Nanobody design against an SCP domain-containing protein

The target was an SCP domain-containing protein from Eumetazoa, possibly a single domain of a longer chain. Its modelled binding site consisted mostly of loops, with smaller contributions from helices and strands.

Target sequence: MLAAHNSYRARHCAQPLQLDDTLCRSAQDYAQKLASTNQFSHSGTKGVGENLYKAWSSTTIKINGATAVTSWYNEIKDYNFNNGGFSMKTGHFTQVVWRNTKKLGVGVAYADEGRTVYVVAQYSPPGNYQGQYQANVRPQGSC

Starting nanobody (VHH) sequence: DVQLVESGGGLVQPGGSLRLSCAASESISDIQYLAWYRQGPGEQRELVAVINFSDGTDYADSVKGRFTISRDNAKNMVYLLMSNLRPEDTAVYYCNRLYGGPWGQGTQVTVSS

Predicted complex (target, then binder):
Amino acid sequence: MLAAHNSYRARHCAQPLQLDDTLCRSAQDYAQKLASTNQFSHSGTKGVGENLYKAWSSTTIKINGATAVTSWYNEIKDYNFNNGGFSMKTGHFTQVVWRNTKKLGVGVAYADEGRTVYVVAQYSPPGNYQGQYQANVRPQGSC
Amino acid sequence: DVQLVESGGGLVQPGGSLRLSCAASESISDIQYLAWYRQGPGEQRELVAVINFSDGTDYADSVKGRFTISRDNAKNMVYLLMSNLRPEDTAVYYCNRLYGGPWGQGTQVTVSS
């Protein structure tokens, strides 16, 4: 997950993230809560940005460390760099590449005997501040 | 867990307006995403509007330009201002965190002549 974030961030002139132990504990605890309740909701954790991913399969779910990050990043297809702002269709992408974000926490948990996976990423400082998109979400190759 | 209680629904004529309210049991200022959903008769619950912690908003295409989500952090309130209401807007409206649960009772909005 960290390597995938930093690969995408490099395309958008954002410095690499660093894993933070506190964010990782928070993200992992929340991923386990999602799996135990089997409910897909944001944590409400104050002061952090948060991306969530859920997937399921009729058999044991198989994902790699990039699966969730690629799903979030692919929202780039709907993002307008000339008129940046918050959208339900692009909010995961903009958080992944948010330039002012420095730290990442990651958590992964399984439910339904391994058929469902929940992935939680938490970010500090949070992204998606209205009015800050042009400075923080740069077009590919603009550096 | 934050508790969210919806109110302000009612019967309204087509073209009318309503403002729905959502009262939170604790501070909402740092909650990343708050949202309104609706569920019409025999339909699945659908996302209608979302507001982030910094007042960025987005809307379902079916309500864009007619509905406005807002928040008042000092009062721990989320609002949905609905304008130019249509019969297809008839539903039970729910407030929650984005992709949230459990659900409250909701507030019924009925648009009928």
């Amino acid at each position: 997950m960290l390597a995938a974030h930093n690969s995408y961030r490099a395309r958008h002139c954002a410095q690499p993230l660093q894993l933070d132990d506190t964010l990782c504990r928070s993200a992992q605890d929340y991923a386990q809560k999602l799996a135990s309740t089997n409910q897909f909701s944001h944590s409400g954790t104050k002061g952090v940005g948060e991306n969530l991913y859920k997937a399921w399969s009729s058999t044991t779910i198989k994902i790699n460390g990039a699966t969730a990050v690629t799903s979030w990043y692919n929202e780039i297809k709907d993002y307008n760099f000339n008129n940046g702002g918050f959208s339900m269709k692009t909010g995961h992408f903009t958080q992944v590449v948010w330039r002012n974000t420095k730290k990442l926490g990651v958590g992964v948990a399984y439910a339904d005997e391994g058929r469902t996976v929940y992935v939680v990423a938490q970010y500090s400082p949070p992204g998606n501040y209205q009015g800050q998109y042009q400075a923080n979400v740069r077009p590919q190759g603009s550096c | 867990d934050v508790q969210l209680v919806e109110s302000g629904g009612g019967l309204v004529q087509p073209g009318g307006s309503l403002r729905l309210s959502c009262a939170a049991s604790e501070s909402i200022s740092d909650i990343q995403y708050l949202a309104w959903y609706r569920q019409g008769p025999g339909e699945q619950r659908e996302l209608v509007a979302v507001i982030n912690f910094s007042d960025g908003t987005d809307y379902a295409d079916s309500v864009k330009g007619r509905f406005t989500i807002s928040r008042d952090n000092a009062k721990n309130m989320v609002y949905l201002l609905m304008s130019n209401l249509r019969p297809e807007d008839t539903a039970v409206y729910y407030c929650n965190r984005l992709y949230g649960g459990p659900w409250g009772q909701g507030t019924q909005v009925t648009v009928s002549s």

All structures and binding changes described here were computed, not measured. Residues were numbered sequentially along each chain, not by an antibody scheme. Each design was compared with the parent sequence it was made from, meaning the best design up to that point. The starting nanobody had no reliably predicted position on the target.

The F53W, G56N variant gave a loss in predicted affinity. Both mutations added bulk to CDR2, but the nanobody still could not be placed reliably, so no contact explained the loss.

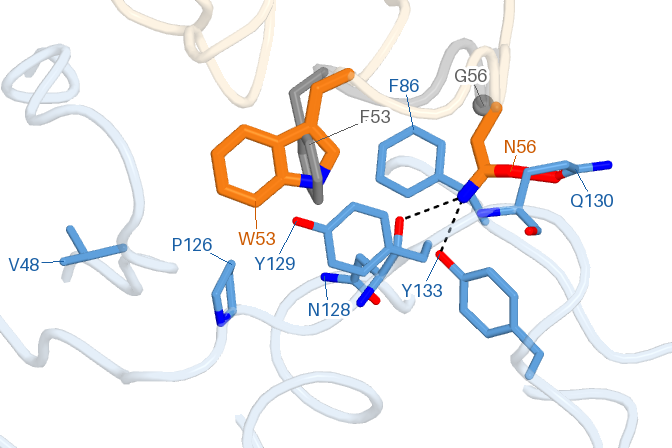
F53W and G56N with target residues including Phe86, Pro126 and Tyr129, showing old side chains in gray, new ones in orange and the target's residues in blue. In every panel, a dashed line is a polar contact in that particular model; the discussion ignores those that don't recur across predictions.

For D30K, F53L and D58F, predicted binding went down. The design reversed a charge in CDR1, while in CDR2 it swapped a ring for leucine and an acid for a ring. Its binding mode remained unresolved.

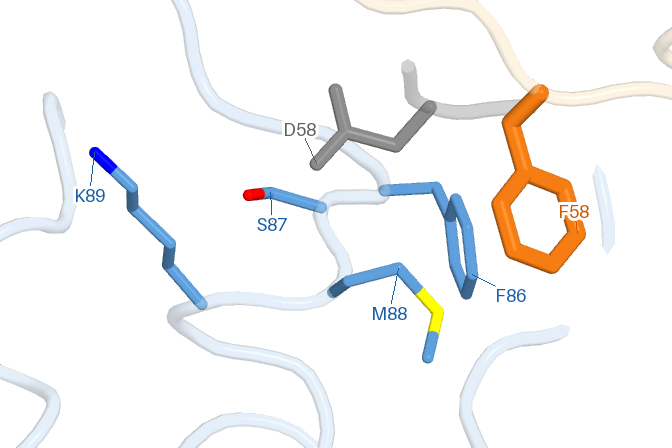
D58F with target Phe86, Ser87, Met88 and Lys89.

With S54T, R97L and Y99L in place, the binder was predicted to roughly match the parent sequence, which was kept. CDR2 gained a methyl group and CDR3 lost a charge and an aromatic ring, but no dependable interface emerged.

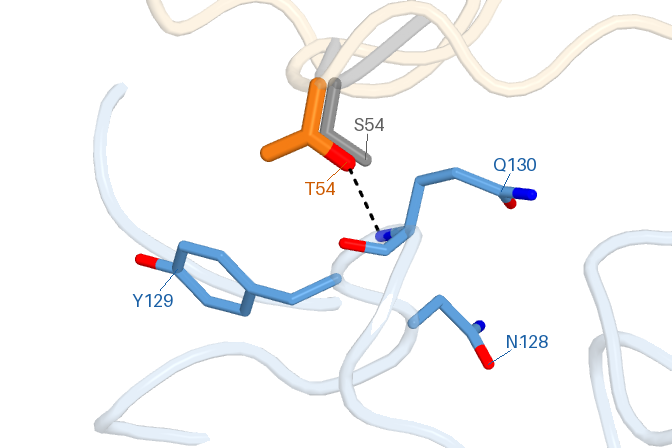
S54T with target Asn128, Tyr129 and Gln130.

The T57M, D58M variant was modelled as a worse binder than the parent sequence. Two adjacent polar CDR2 residues became flexible, hydrophobic methionines. The complex was too uncertain to show why this hurt.

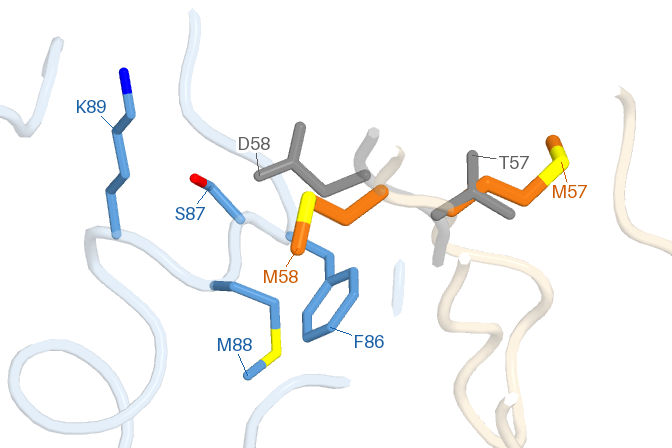
T57M and D58M with target Phe86, Ser87, Met88 and Lys89.

Together, Q32K and G56N were predicted to weaken binding. They added a positive charge to CDR1 and replaced a flexible CDR2 glycine with asparagine, again without trustworthy contacts to interpret.

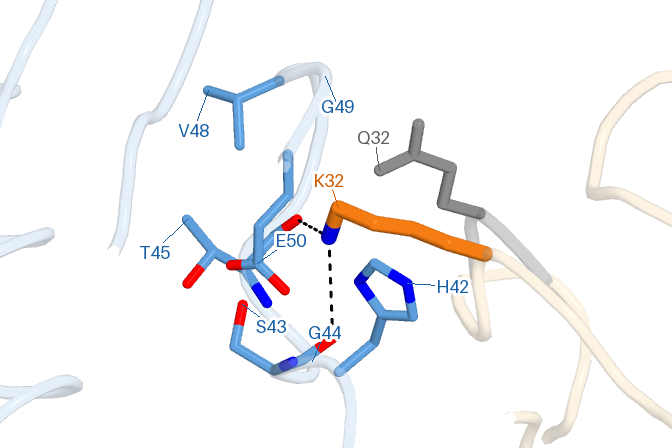
Q32K with target residues including His42, Gly44, Val48 and Glu50.

Within the binder, D30N and N52F decreased the computed affinity for the target. One neutralized a CDR1 acid and the other replaced a small CDR2 amide with a phenyl ring. Where the nanobody sat was still unclear.

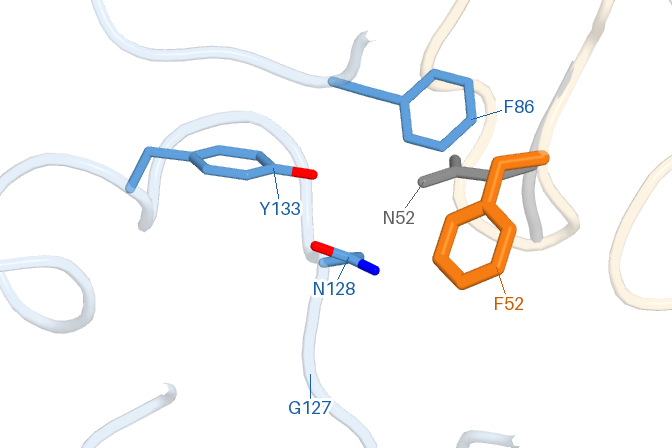
N52F with target Phe86, Gly127, Asn128 and Tyr133.

The S54T, Y99F variant showed a loss in predicted affinity. It added a methyl group in CDR2 and removed a hydroxyl in CDR3, with no settled binding mode to explain the result. The starting nanobody remained the parent sequence.

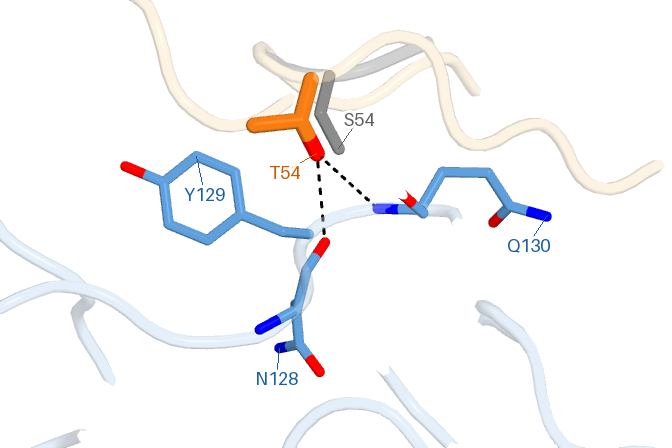
S54T alongside target Asn128, Tyr129 and Gln130.

For F53Y and L98N, predicted binding went up, and the nanobody now took a well-defined position. In CDR2, Tyr53 lay against target Pro126 and Tyr129 and hydrogen bonded to the backbone of target Gly127. In CDR3, Asn98 only grazed target Ser41 and His42. Tyrosine keeps the ring of phenylalanine and adds a hydroxyl, which plausibly suited a loop offering both nonpolar surface and exposed backbone. Losing the leucine may also have helped, and both mutations were carried forward.

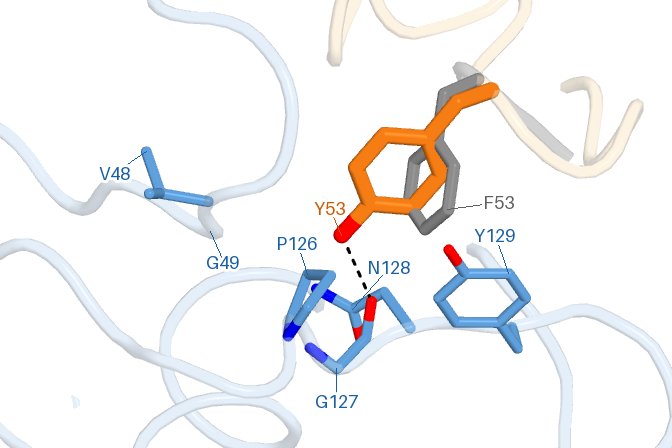
F53Y with target residues including Pro126, Gly127 and Tyr129.

With Q32Y and G101K in place, the binder was expected to perform about as well as the parent sequence. In CDR1, Gln32 had rested against target Gly49 and Glu50, hydrogen bonding to the latter's backbone. Tyr32 instead met target Gly49 and Pro126 and hydrogen bonded to Gln95 and Asn128. In CDR3, the backbone hydrogen bond from Gly101 to target Ser41 gave way to a faint contact between Lys101 and target Gln39. Binder Tyr53 gained a hydrogen bond to the backbone of target Pro126, and binder Asn98 settled against target His42. The gains and losses apparently cancelled, and neither mutation was kept.

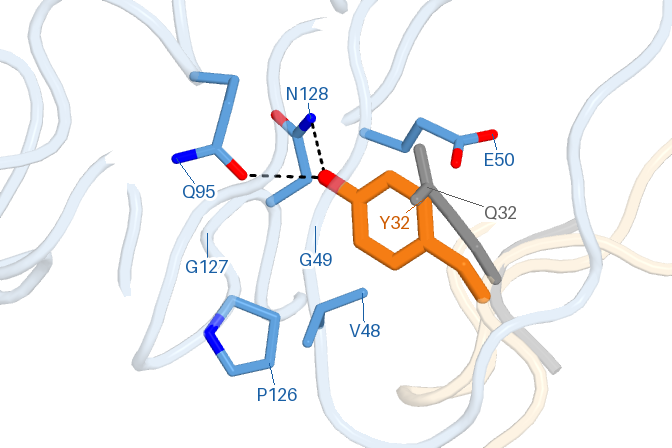
Q32Y with target residues including Gly49, Glu50, Gln95, Pro126 and Asn128.

The Y33L, D55G, N98G variant was modelled as a far better binder than the parent sequence. In CDR1, Tyr33 had contacted target His42 and Phe86, whereas Leu33 sat against Phe86 and Met88, a hydrophobic pair suited to an aliphatic side chain. CDR2 position 55 made no lasting contact before or after, and Gly98 in CDR3 only brushed target Phe40 and Ser41.

Other contacts shifted too. Binder Gln32 left target Gly49 and the Glu50 backbone to lie against His42 and hydrogen bond to the Gly44 backbone. A salt bridge formed between binder Asp1 and target Lys33, while one between binder Glu26 and target Lys46 was lost. The smaller side chains may have let the loops seat better, although no mutation could be credited alone. All three joined the parent sequence.

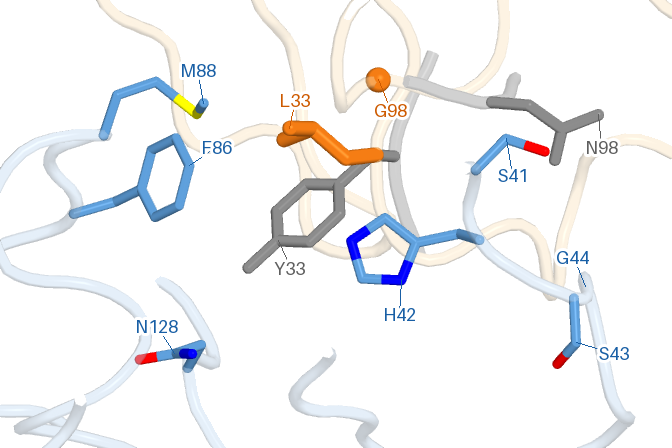
Y33L and N98G with target residues including Ser41, His42, Phe86 and Met88.

In combination, I31F and L33Q in CDR1 were predicted to weaken binding. Phe31 pressed against target Gly44, which Ile31 had hardly reached, but Gln33 contacted target His42 instead of Phe86 and Met88. The backbone hydrogen bond between binder Arg97 and target His42 also disappeared. Leaving the hydrophobic patch probably cost more than the new ring supplied, and the design was dropped.

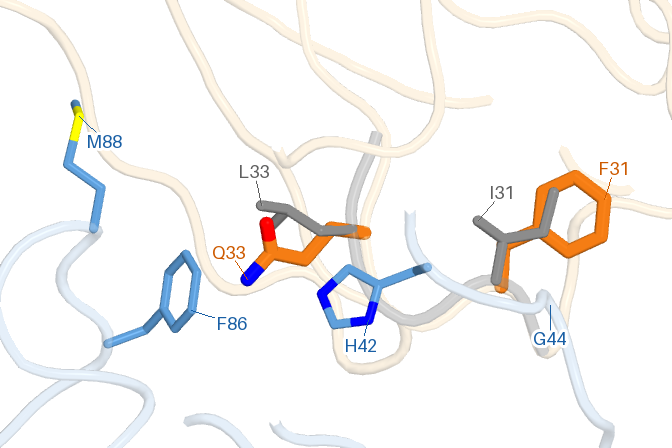
I31F and L33Q with target His42, Gly44, Phe86 and Met88.

Within the binder, S54E and G101S greatly decreased the computed affinity. In the parent sequence, Ser54 of CDR2 hydrogen bonded to the backbone of target Asn128 and Gln130 and lay against Tyr129, while Gly101 of CDR3 lightly touched target Phe40 and Ser41. The variant could no longer be placed with confidence and was discarded. A long, charged glutamate may have fitted poorly where a small hydroxyl met the target backbone, but G101S could have contributed.

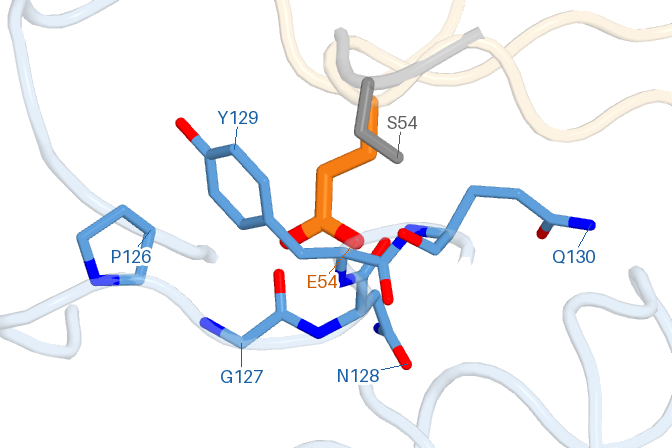
S54E, with the variant laid onto the parent sequence's pose, beside target residues including Asn128, Tyr129 and Gln130.

The G56N, P102I variant gave a large loss in predicted affinity. In CDR2, Gly56 had only skimmed target Phe86 and Gln130. Asn56 packed against both and hydrogen bonded to target Tyr133 and the Asn128 backbone. However, binder Leu33 and Asn52 lost their packing against target Phe86, and binder Asp58 lost its hydrogen bond to target Ser87. In CDR3, Ile102 scarcely reached target Gln39, on which Pro102 had rested. Asparagine may have displaced its neighbours, or the rigid proline may have been holding CDR3 in shape. Neither mutation was kept.

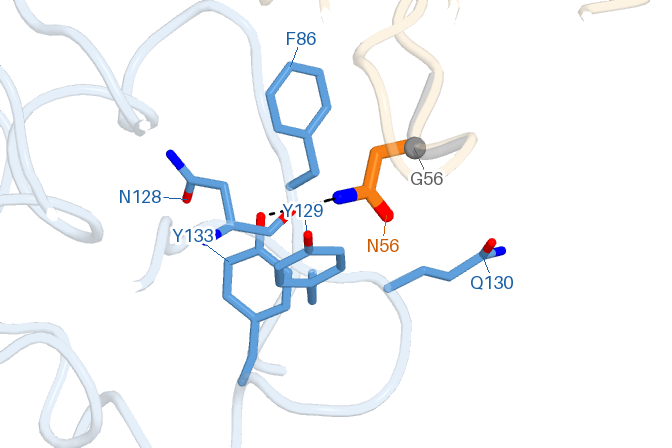
G56N with target residues including Phe86, Asn128, Gln130 and Tyr133.

For D30N and Y99W, predicted binding went down sharply. In CDR1, Asn30 kept contact with target Lys46 and added Gly44, but lacked the hydrogen bond that Asp30 had made to the backbone of target Gly47. In CDR3, Tyr99 had nestled among target Phe40, Ser41, His42, Leu52 and His92, hydrogen bonding to His92 and the Leu52 backbone. Trp99 traded those bonds for one to target His42, and left Ser41 and Leu52 while reaching Met88. Binder Arg97 also lost a hydrogen bond to the backbone of target His42. The bulkier ring, the missing charge beside target Lys46, or both could have been responsible. The parent sequence stood.

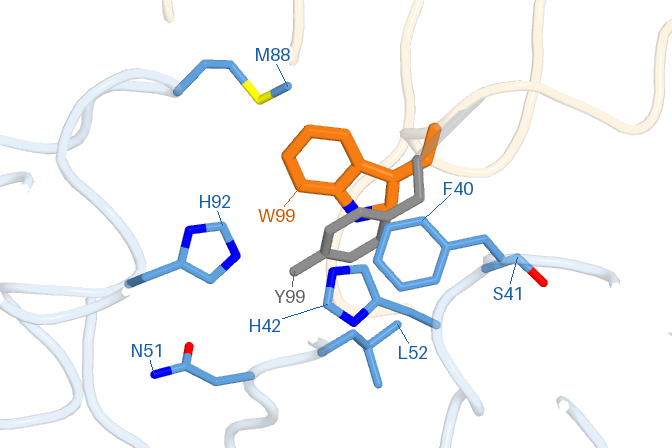
Y99W with target residues including Phe40, His42, Leu52, Met88 and His92.

With Y59N and G101K in place, the binder was predicted to outperform the parent sequence. In CDR2, Tyr59 had made no stable contact, and Asn59 only just reached target Met88. In CDR3, the glancing contacts of Gly101 were replaced by Lys101 lying against target Gln39. The backbones of binder Tyr99, Gly100 and Lys101 now hydrogen bonded to that of target Phe40. Tyr99 also gained a hydrogen bond to target His42, while giving up its packing against Ser41 and His92 and its bond to the Leu52 backbone.

Backbone pairing seemed a likelier explanation than the added charge, since no salt bridge appeared. G101K had brought no gain earlier alongside Q32Y, so any benefit probably depended on the surrounding sequence. Both mutations were kept.

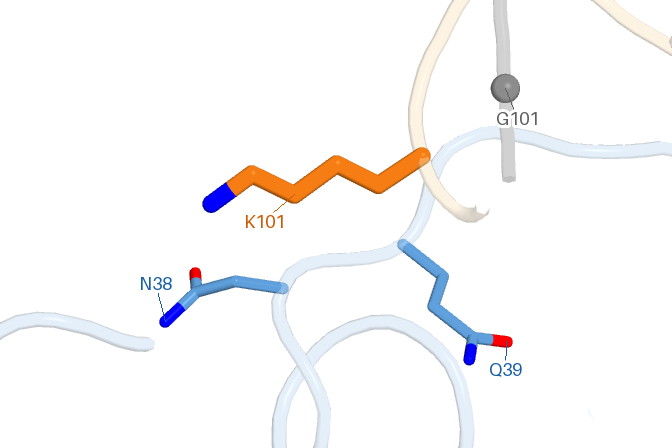
G101K with target Asn38 and Gln39.

This design was the best overall, carrying Y33L, F53Y, D55G, Y59N, L98G and G101K relative to the start. It had a confidently modelled interface and was predicted to bind far better than the starting nanobody.

Final sequence: DVQLVESGGGLVQPGGSLRLSCAASESISDIQLLAWYRQGPGEQRELVAVINYSGGTDNADSVKGRFTISRDNAKNMVYLLMSNLRPEDTAVYYCNRGYGKPWGQGTQVTVSS

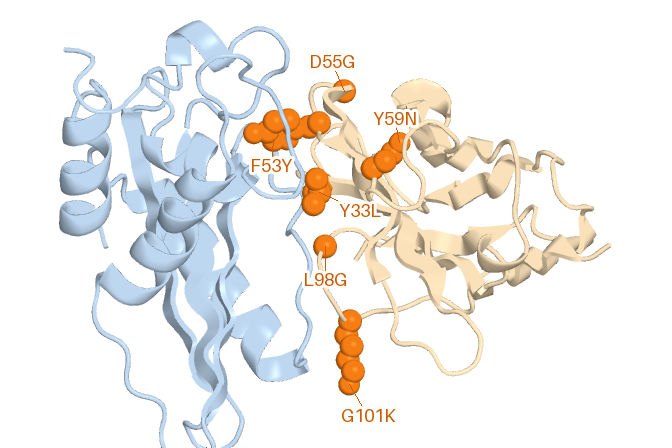
The whole final complex, with the target in pale blue, the binder in pale orange and side chains that differ from the start as orange spheres.

Overall, the predictions favored a binder that hydrogen bonded to the target's exposed loop backbone and covered its Phe86 and Met88 patch. Aliphatic binder residues Leu33, Leu47 and Val50 supplied much of that cover. In CDR2, the favored set was a tyrosine at 53 against target Pro126 and Tyr129, small polar Asn52 and Ser54 at the backbone around target Asn128, and Asp58 at target Ser87. In CDR1, polar Asp30 and Gln32 engaged the target stretch from His42 to Glu50. CDR3 paired its backbone with target Phe40 and His42 through Arg97 and residues 99 to 101, set the Tyr99 ring against target Phe40, His42 and Leu52, and laid Lys101 and Pro102 against target Gln39.

The predictions disfavored designs with glutamine at binder position 33, glutamate at 54, asparagine at 56 or tryptophan at 99, and those that replaced Asp30, Asp58 or Pro102. Each of these came with other mutations, so the individual warnings remained tentative. Added bulk appeared unhelpful when its new contacts came at the expense of packing against target Phe86 or hydrogen bonding to the backbone of target His42.